The starting design is a 115-residue nanobody set against an RNase H type-1 domain-containing protein from the beech family, Fagaceae. All structures and changes in binding described here are computed, not measured.

Target sequence: MKQDIIYPPVKWTPPPKPVYKANFDAALFEHVGLAGLGVVLRDSGGNVIAALSEKIKLPQTVELAEALAARRAVIFAAELSIFKVMVEGDCLRVIQALNGQGSCLTMFGHVVEETRRLGSCLELCSFHHVKREGNKLAHSLARRAVLSANVDVWVEELPEDLDAVFQGDFAM

Starting nanobody: EVQLVESGGGLVQAGESLRLSCAASGSISKYLMAGWYRQPPGKQREGVAAILKRGRTTYAESVKGRFAISKANAKNTVYLQMNSLRPEDTAVYYCKVLGIGEIYWGQGTQVTVSS

Structure prediction before any mutation:
């Protein structure tokens, strides 16, 4: 008989070789009329390939902000010539729309359709929902974006203030 | 602004090798990535290989194991070694360099692989 087991909180999981994983999130700063986009790309070992924090004008809805972050994730992978990517975010409605077929008639539908088109140019581009607990690094990058002039990009590194968040994806 | 000039293309037989070079007019060590794309006849431009700032490489599945990308930062040059060439590798090959908010492309070099 197994003892009572307290399962650890859900955490980020690496993609299978040879796929990369792009986590995305958006943060709203309504009081200053801005939003932040966060994207991080990691390999099958959990190593950071690149990360991005981008400040944008406040979108009309949280779903539109999340859709813009998803689009930025696909664009970022393509810019870095990463041809096989799992794109992962914690906004279920956006992920469901990205995985749908045909026209998307929501306020964020044009962004979803563009994102699908951009992803179709890659060898593999799939969209997955994850709980916030598995999206902490992308969230931190999105929140950090308010500090950016426009966009900050890191290659094979992270800003120092996010090291603890990154290590948290491995720790139990 | 960085100018990129490709060289090393040409006509070869299937199974042979070519080495492409991309000479940059400025330092490539500061850019996020350098890479190679190709445009086959009548098709859209597609990614071939990339090398990131610190040396990590990625490859399209169709070329993995046959092509190798490298760079020499001291020479501001990116290379693509193409082995075991096939007729489907026939394309114009373009060099790309990515900076923050910047994309630079070369003019292209033709590679033709006959059976």

Numbering runs sequentially along each chain rather than by an antibody scheme. The binder covers a target helix, the loop after it and a nearby strand. On the helix, binder Met33 and Leu98 lean on target Leu80, while binder Tyr37 and Lys96 hydrogen-bond to the backbone. On the strand, binder Leu32 rests against target Val153 and Val155. CDR2 brings Arg54 and Arg56 to the target's acidic Asp43, Glu156 and Glu157, and framework Glu61 pairs with target Lys84.

The first trial is Leu52Asn + Arg56Ser in CDR2. Leu52 packs on target Glu156, and Arg56 touches target Ile49 and forms salt bridges with Asp43 and Glu156. The pair is predicted to be highly detrimental to binding, and no reliable pose emerges. Losing both a charge and a packing surface is a plausible cause, though their shares cannot be separated.

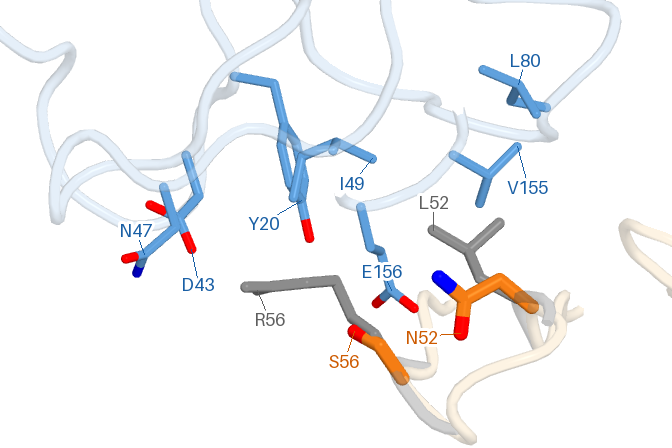
Leu52Asn + Arg56Ser laid onto the baseline pose near target Asp43, Ile49 and Glu156, with old side chains gray, new ones orange and target residues blue. Each close-up shows one of several predicted models, with close polar atoms joined by dashes; the text counts only contacts that most of the models share.

Next comes Ile100His + Gly101Leu in CDR3. Ile100 only grazes target Val151 and Val153, and Gly101 has no lasting contact. Predicted binding far surpasses that of the baseline. His100 hydrogen-bonds to the Val151 backbone, and Leu101 nestles against target Phe76, Val151 and Val153, probably burying a greasy patch that glycine left open. Elsewhere, binder Leu52 gains target Val155 and Arg56 loses its Glu156 salt bridge. Both mutations enter the baseline.

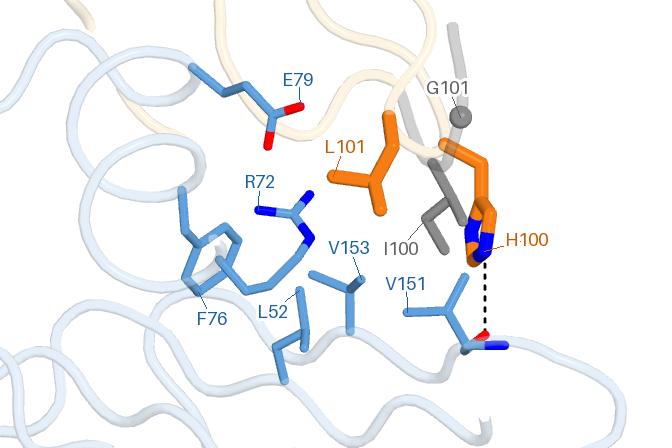
Ile100His + Gly101Leu beside target Phe76, Val151 and Val153.

Lys96Arg alters the CDR3 residue that hydrogen-bonds to the backbone of target Glu79. It is likely a major setback, leaving the binder without a convincing placement. The charge is unchanged, so I suspect the broader guanidinium group cannot fit where lysine's amine does.

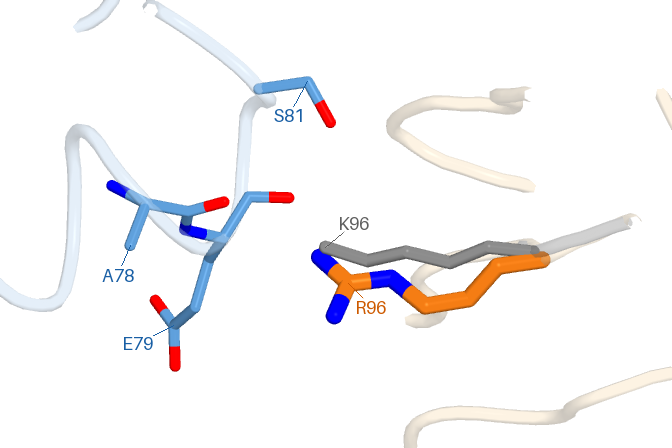
Lys96Arg laid onto the baseline pose near target Ala78, Glu79 and Ser81.

In Gly55Lys + Leu98Phe, the CDR2 glycine just brushes target Glu156 and the CDR3 leucine rests on Glu79. The complex is likely much looser than with the baseline. Phe98 reaches target Phe76, Glu79 and Leu80, but Lys55 finds no steady partner and binder Leu52 loses Val155 and Glu156. Either larger side chain could be shifting CDR2 off the target.

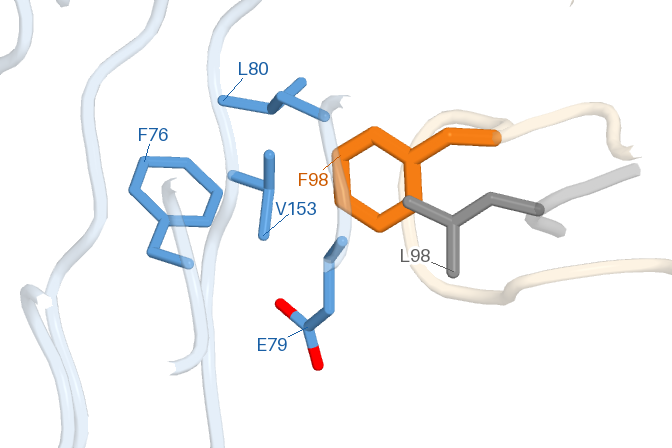
Leu98Phe with target Phe76, Glu79 and Leu80.

Arg56Phe + Leu101Tyr changes two well-connected residues. Arg56 now bonds to target Tyr20, Asp43 and Glu156, and Leu101 covers the Phe76 patch. In the prediction this binder badly underperforms the baseline and has no dependable pose. Phenylalanine cannot form the Asp43 salt bridge, and tyrosine may be too bulky for the patch.

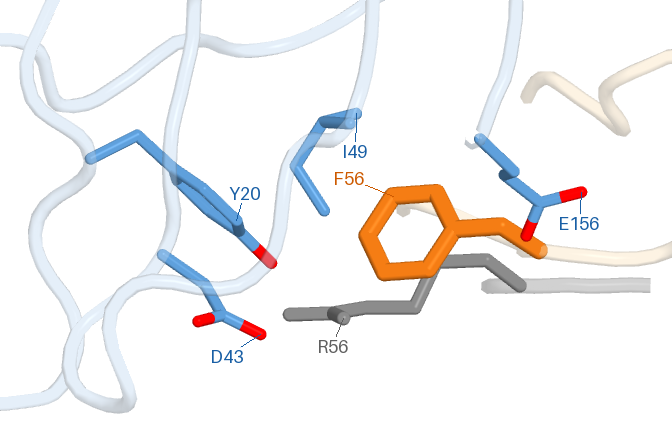
Arg56Phe among target Tyr20, Asp43, Ile49 and Glu156.

Met33Tyr + Leu101His replaces the CDR1 methionine lying on target Leu80, along with that same leucine. The takeaway is that predicted binding deteriorates sharply. Tyr33 keeps Leu80 and adds a hydrogen bond to the target Glu79 backbone, but His101 only skims target Val151 and Asp152, and binder Tyr37 trades its bond to Ser81 for one to Glu79. Uncovering the hydrophobic patch may outweigh the new bonds.

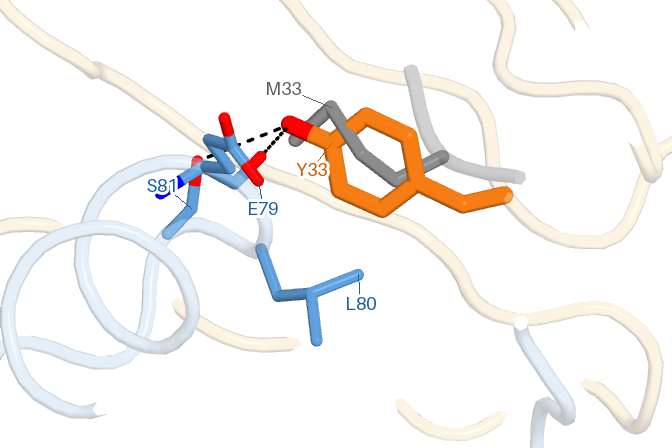
Met33Tyr next to target Glu79, Leu80 and Ser81.

Thr57Tyr concerns a CDR2 residue in only glancing contact with target Tyr20. It is predicted to be strongly detrimental. The tyrosine touches Tyr20 just as lightly, so the contacts do not explain the result.

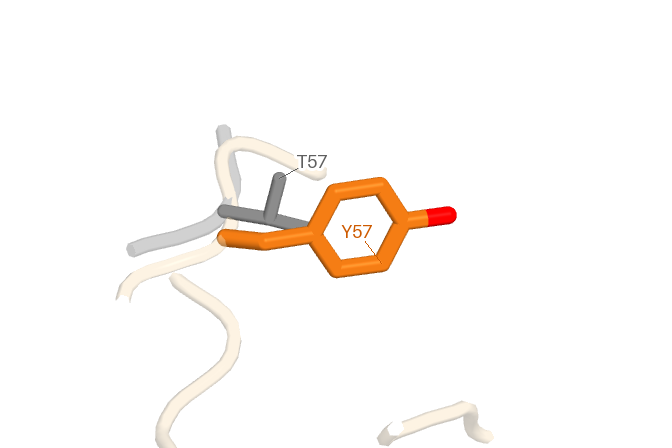
Thr57Tyr, with no target residue close enough to be drawn.

One position along is Thr58Ile, where the threonine hydrogen-bonds to the backbone of target Ser81. Predicted binding by this variant surpasses that of the baseline. Ile58 gives up the bond and packs on target Ile82 and Phe83. Both side chains are beta-branched, so the gain probably comes from offering a nonpolar surface to nonpolar neighbors. Ile58 is carried forward.

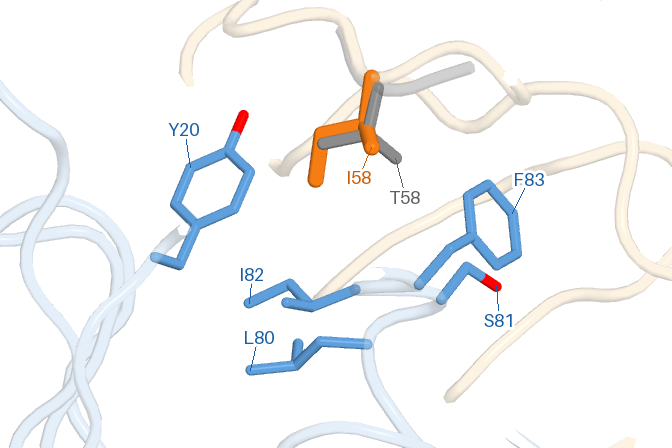
Thr58Ile beside target Ser81, Ile82 and Phe83.

Thr57Pro returns to the threonine at the edge of target Tyr20. It is likely a wash. Pro57 makes no persistent contact, and binder Arg54 stops packing on target Glu157. The loop apparently tolerates proline here, but the baseline keeps threonine.

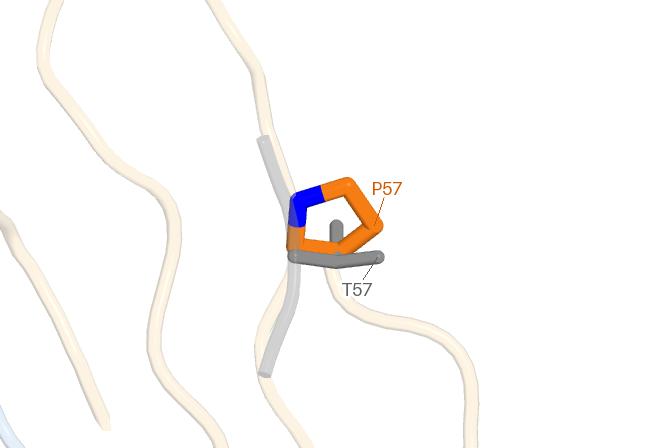
Thr57Pro, with no target residue near enough to be shown.

Leu98Tyr changes the leucine lying across target Glu79 and Leu80. The complex is likely looser than with the baseline. Tyr98 retains both contacts and adds a hydrogen bond to Glu79, while CDR2's contacts with target Glu156 and Glu157 rearrange. As may be true of phenylalanine, the ring could cost more in overall fit than it earns locally.

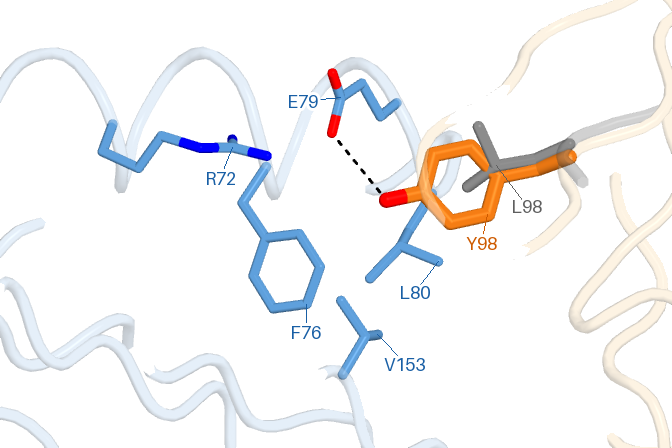
Leu98Tyr with target Phe76, Glu79 and Leu80.

Arg54Lys + Leu98Ile makes two conservative swaps. Arg54 has a backbone hydrogen bond with target Glu156 and a salt bridge with Glu157, and Leu98 sits on the helix. This binder is expected to fall far short of the baseline, and its position on the target is uncertain. Lysine's shorter reach or isoleucine's branching close to the backbone could be responsible.

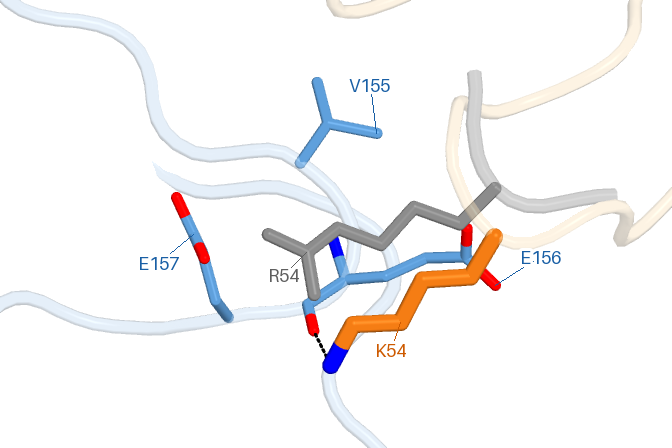
Arg54Lys near target Val155, Glu156 and Glu157.

In Lys53Tyr + Leu101Met, the CDR2 lysine scarcely meets target Val155 and Glu156, whereas the leucine packs on Phe76, Val151 and Val153. Here predicted binding deteriorates steeply. Tyr53 settles on Val155, but Met101 keeps only a faint touch on Val151. Hydrophobicity alone seems insufficient at 101, where leucine's branched shape may matter.

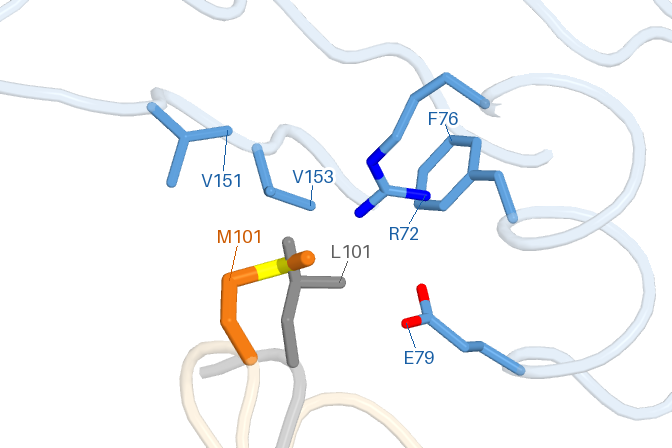
Leu101Met near target Phe76, Val151 and Val153.

Leu101Met + Ile103Gly pairs that leucine swap with the removal of a CDR3 side chain that lightly touches target Glu79. The combination is predicted to be very damaging. Met101 again misses the patch, grazing target Asn150 and Val151. Gly103 holds nothing, and binder Lys96 loses its bond to Glu79, perhaps because glycine loosens the loop.

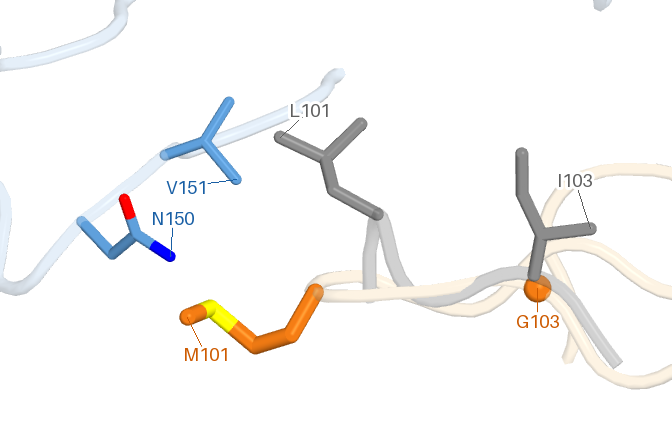
Leu101Met + Ile103Gly, with the baseline binder laid onto the new pose near target Asn150 and Val151.

Ala50Leu + Leu101Glu changes a CDR2 alanine just within reach of target Leu80 and Ser81, plus the leucine on the Phe76 patch. Predicted binding trails the baseline by a wide margin, with no trustworthy pose. A carboxylate is a poor match for a hydrophobic surface beside target Glu79, and Leu50 may add crowding.

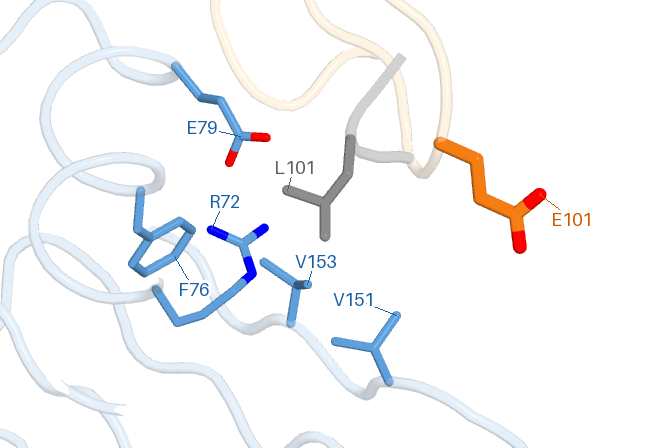
Leu101Glu laid onto the baseline pose near target Phe76, Glu79, Val151 and Val153.

Arg56Phe + Leu98Glu replaces the arginine paired with target Asp43 and the leucine on Glu79 and Leu80. It is likely a severe setback, and the binder finds no clear docking position. The pair removes a salt bridge and would bring a negative charge up to Glu79, either of which could be costly.

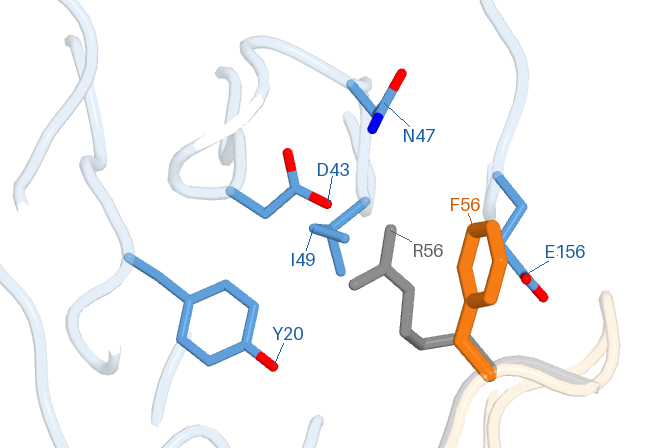
Arg56Phe laid onto the baseline pose near target Tyr20, Asp43, Ile49 and Glu156.

Met33Ser + Arg54Lys shortens the residue on target Leu80 and the one engaging Glu156 and Glu157. The complex is likely tighter than with the baseline. Ser33 hardly touches the helix, Lys54 preserves the backbone hydrogen bond and the Glu157 salt bridge, and binder Arg56 regains a bond to target Tyr20. The contacts do not show which mutation helps. Lysine can evidently serve at 54, which casts suspicion on Ile98 in the earlier pairing. Both mutations are kept.

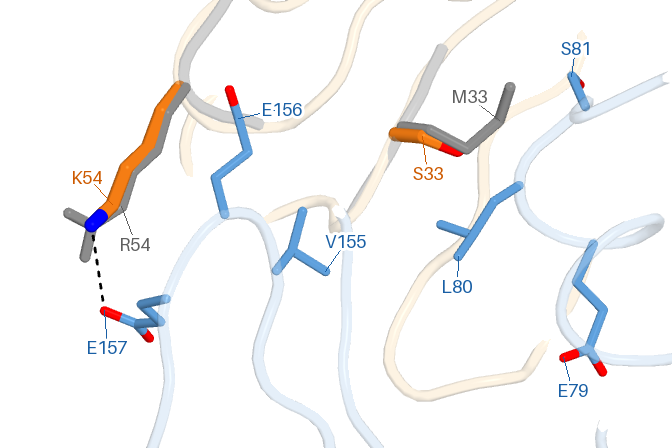
Met33Ser + Arg54Lys with target Glu79, Leu80, Glu156 and Glu157.

The best design overall therefore carries Met33Ser + Arg54Lys + Thr58Ile + Ile100His + Gly101Leu. It is predicted to bind far better than the start, through a confidently modelled interface.

Final nanobody: EVQLVESGGGLVQAGESLRLSCAASGSISKYLSAGWYRQPPGKQREGVAAILKKGRTIYAESVKGRFAISKANAKNTVYLQMNSLRPEDTAVYYCKVLGHLEIYWGQGTQVTVSS

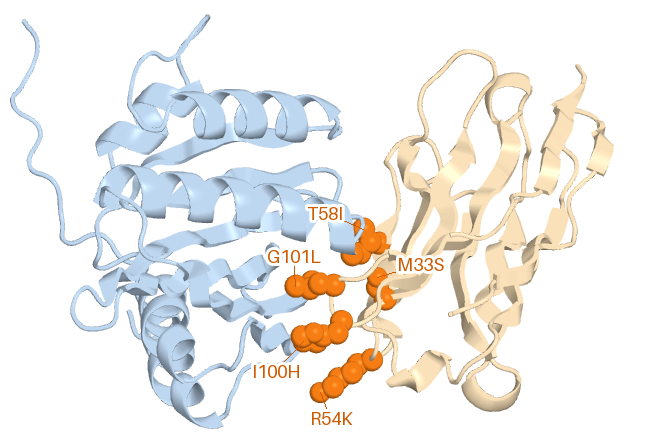
The whole final complex, with the target pale blue, the binder pale orange and side chains that differ from the start as orange spheres.

The predictions favor aliphatic side chains on this target's nonpolar patches. Binder Leu101 covers Phe76, Val151 and Val153 with His100 alongside, Ile58 covers Ile82 and Phe83, and Leu98 lies on Glu79 and Leu80. Binder Leu32 and Leu52 meet the strand around Val155. Positive residues suit the acidic edge, with arginine at binder position 56 for Asp43 and lysine or arginine at 54 for Glu157. Binder Lys96 and Tyr37 hold the helix backbone, Glu61 answers target Lys84, and a small serine suffices at 33.

The predictions argue against arginine at binder position 96, tyrosine at 57 or 98, and trading Ile58 back for threonine. Every variant replacing Arg56, Leu98 or Leu101 also fared worse, though mostly alongside a second mutation. Extra bulk or a new hydrogen bond appears a poor bargain when it unsettles the existing fit.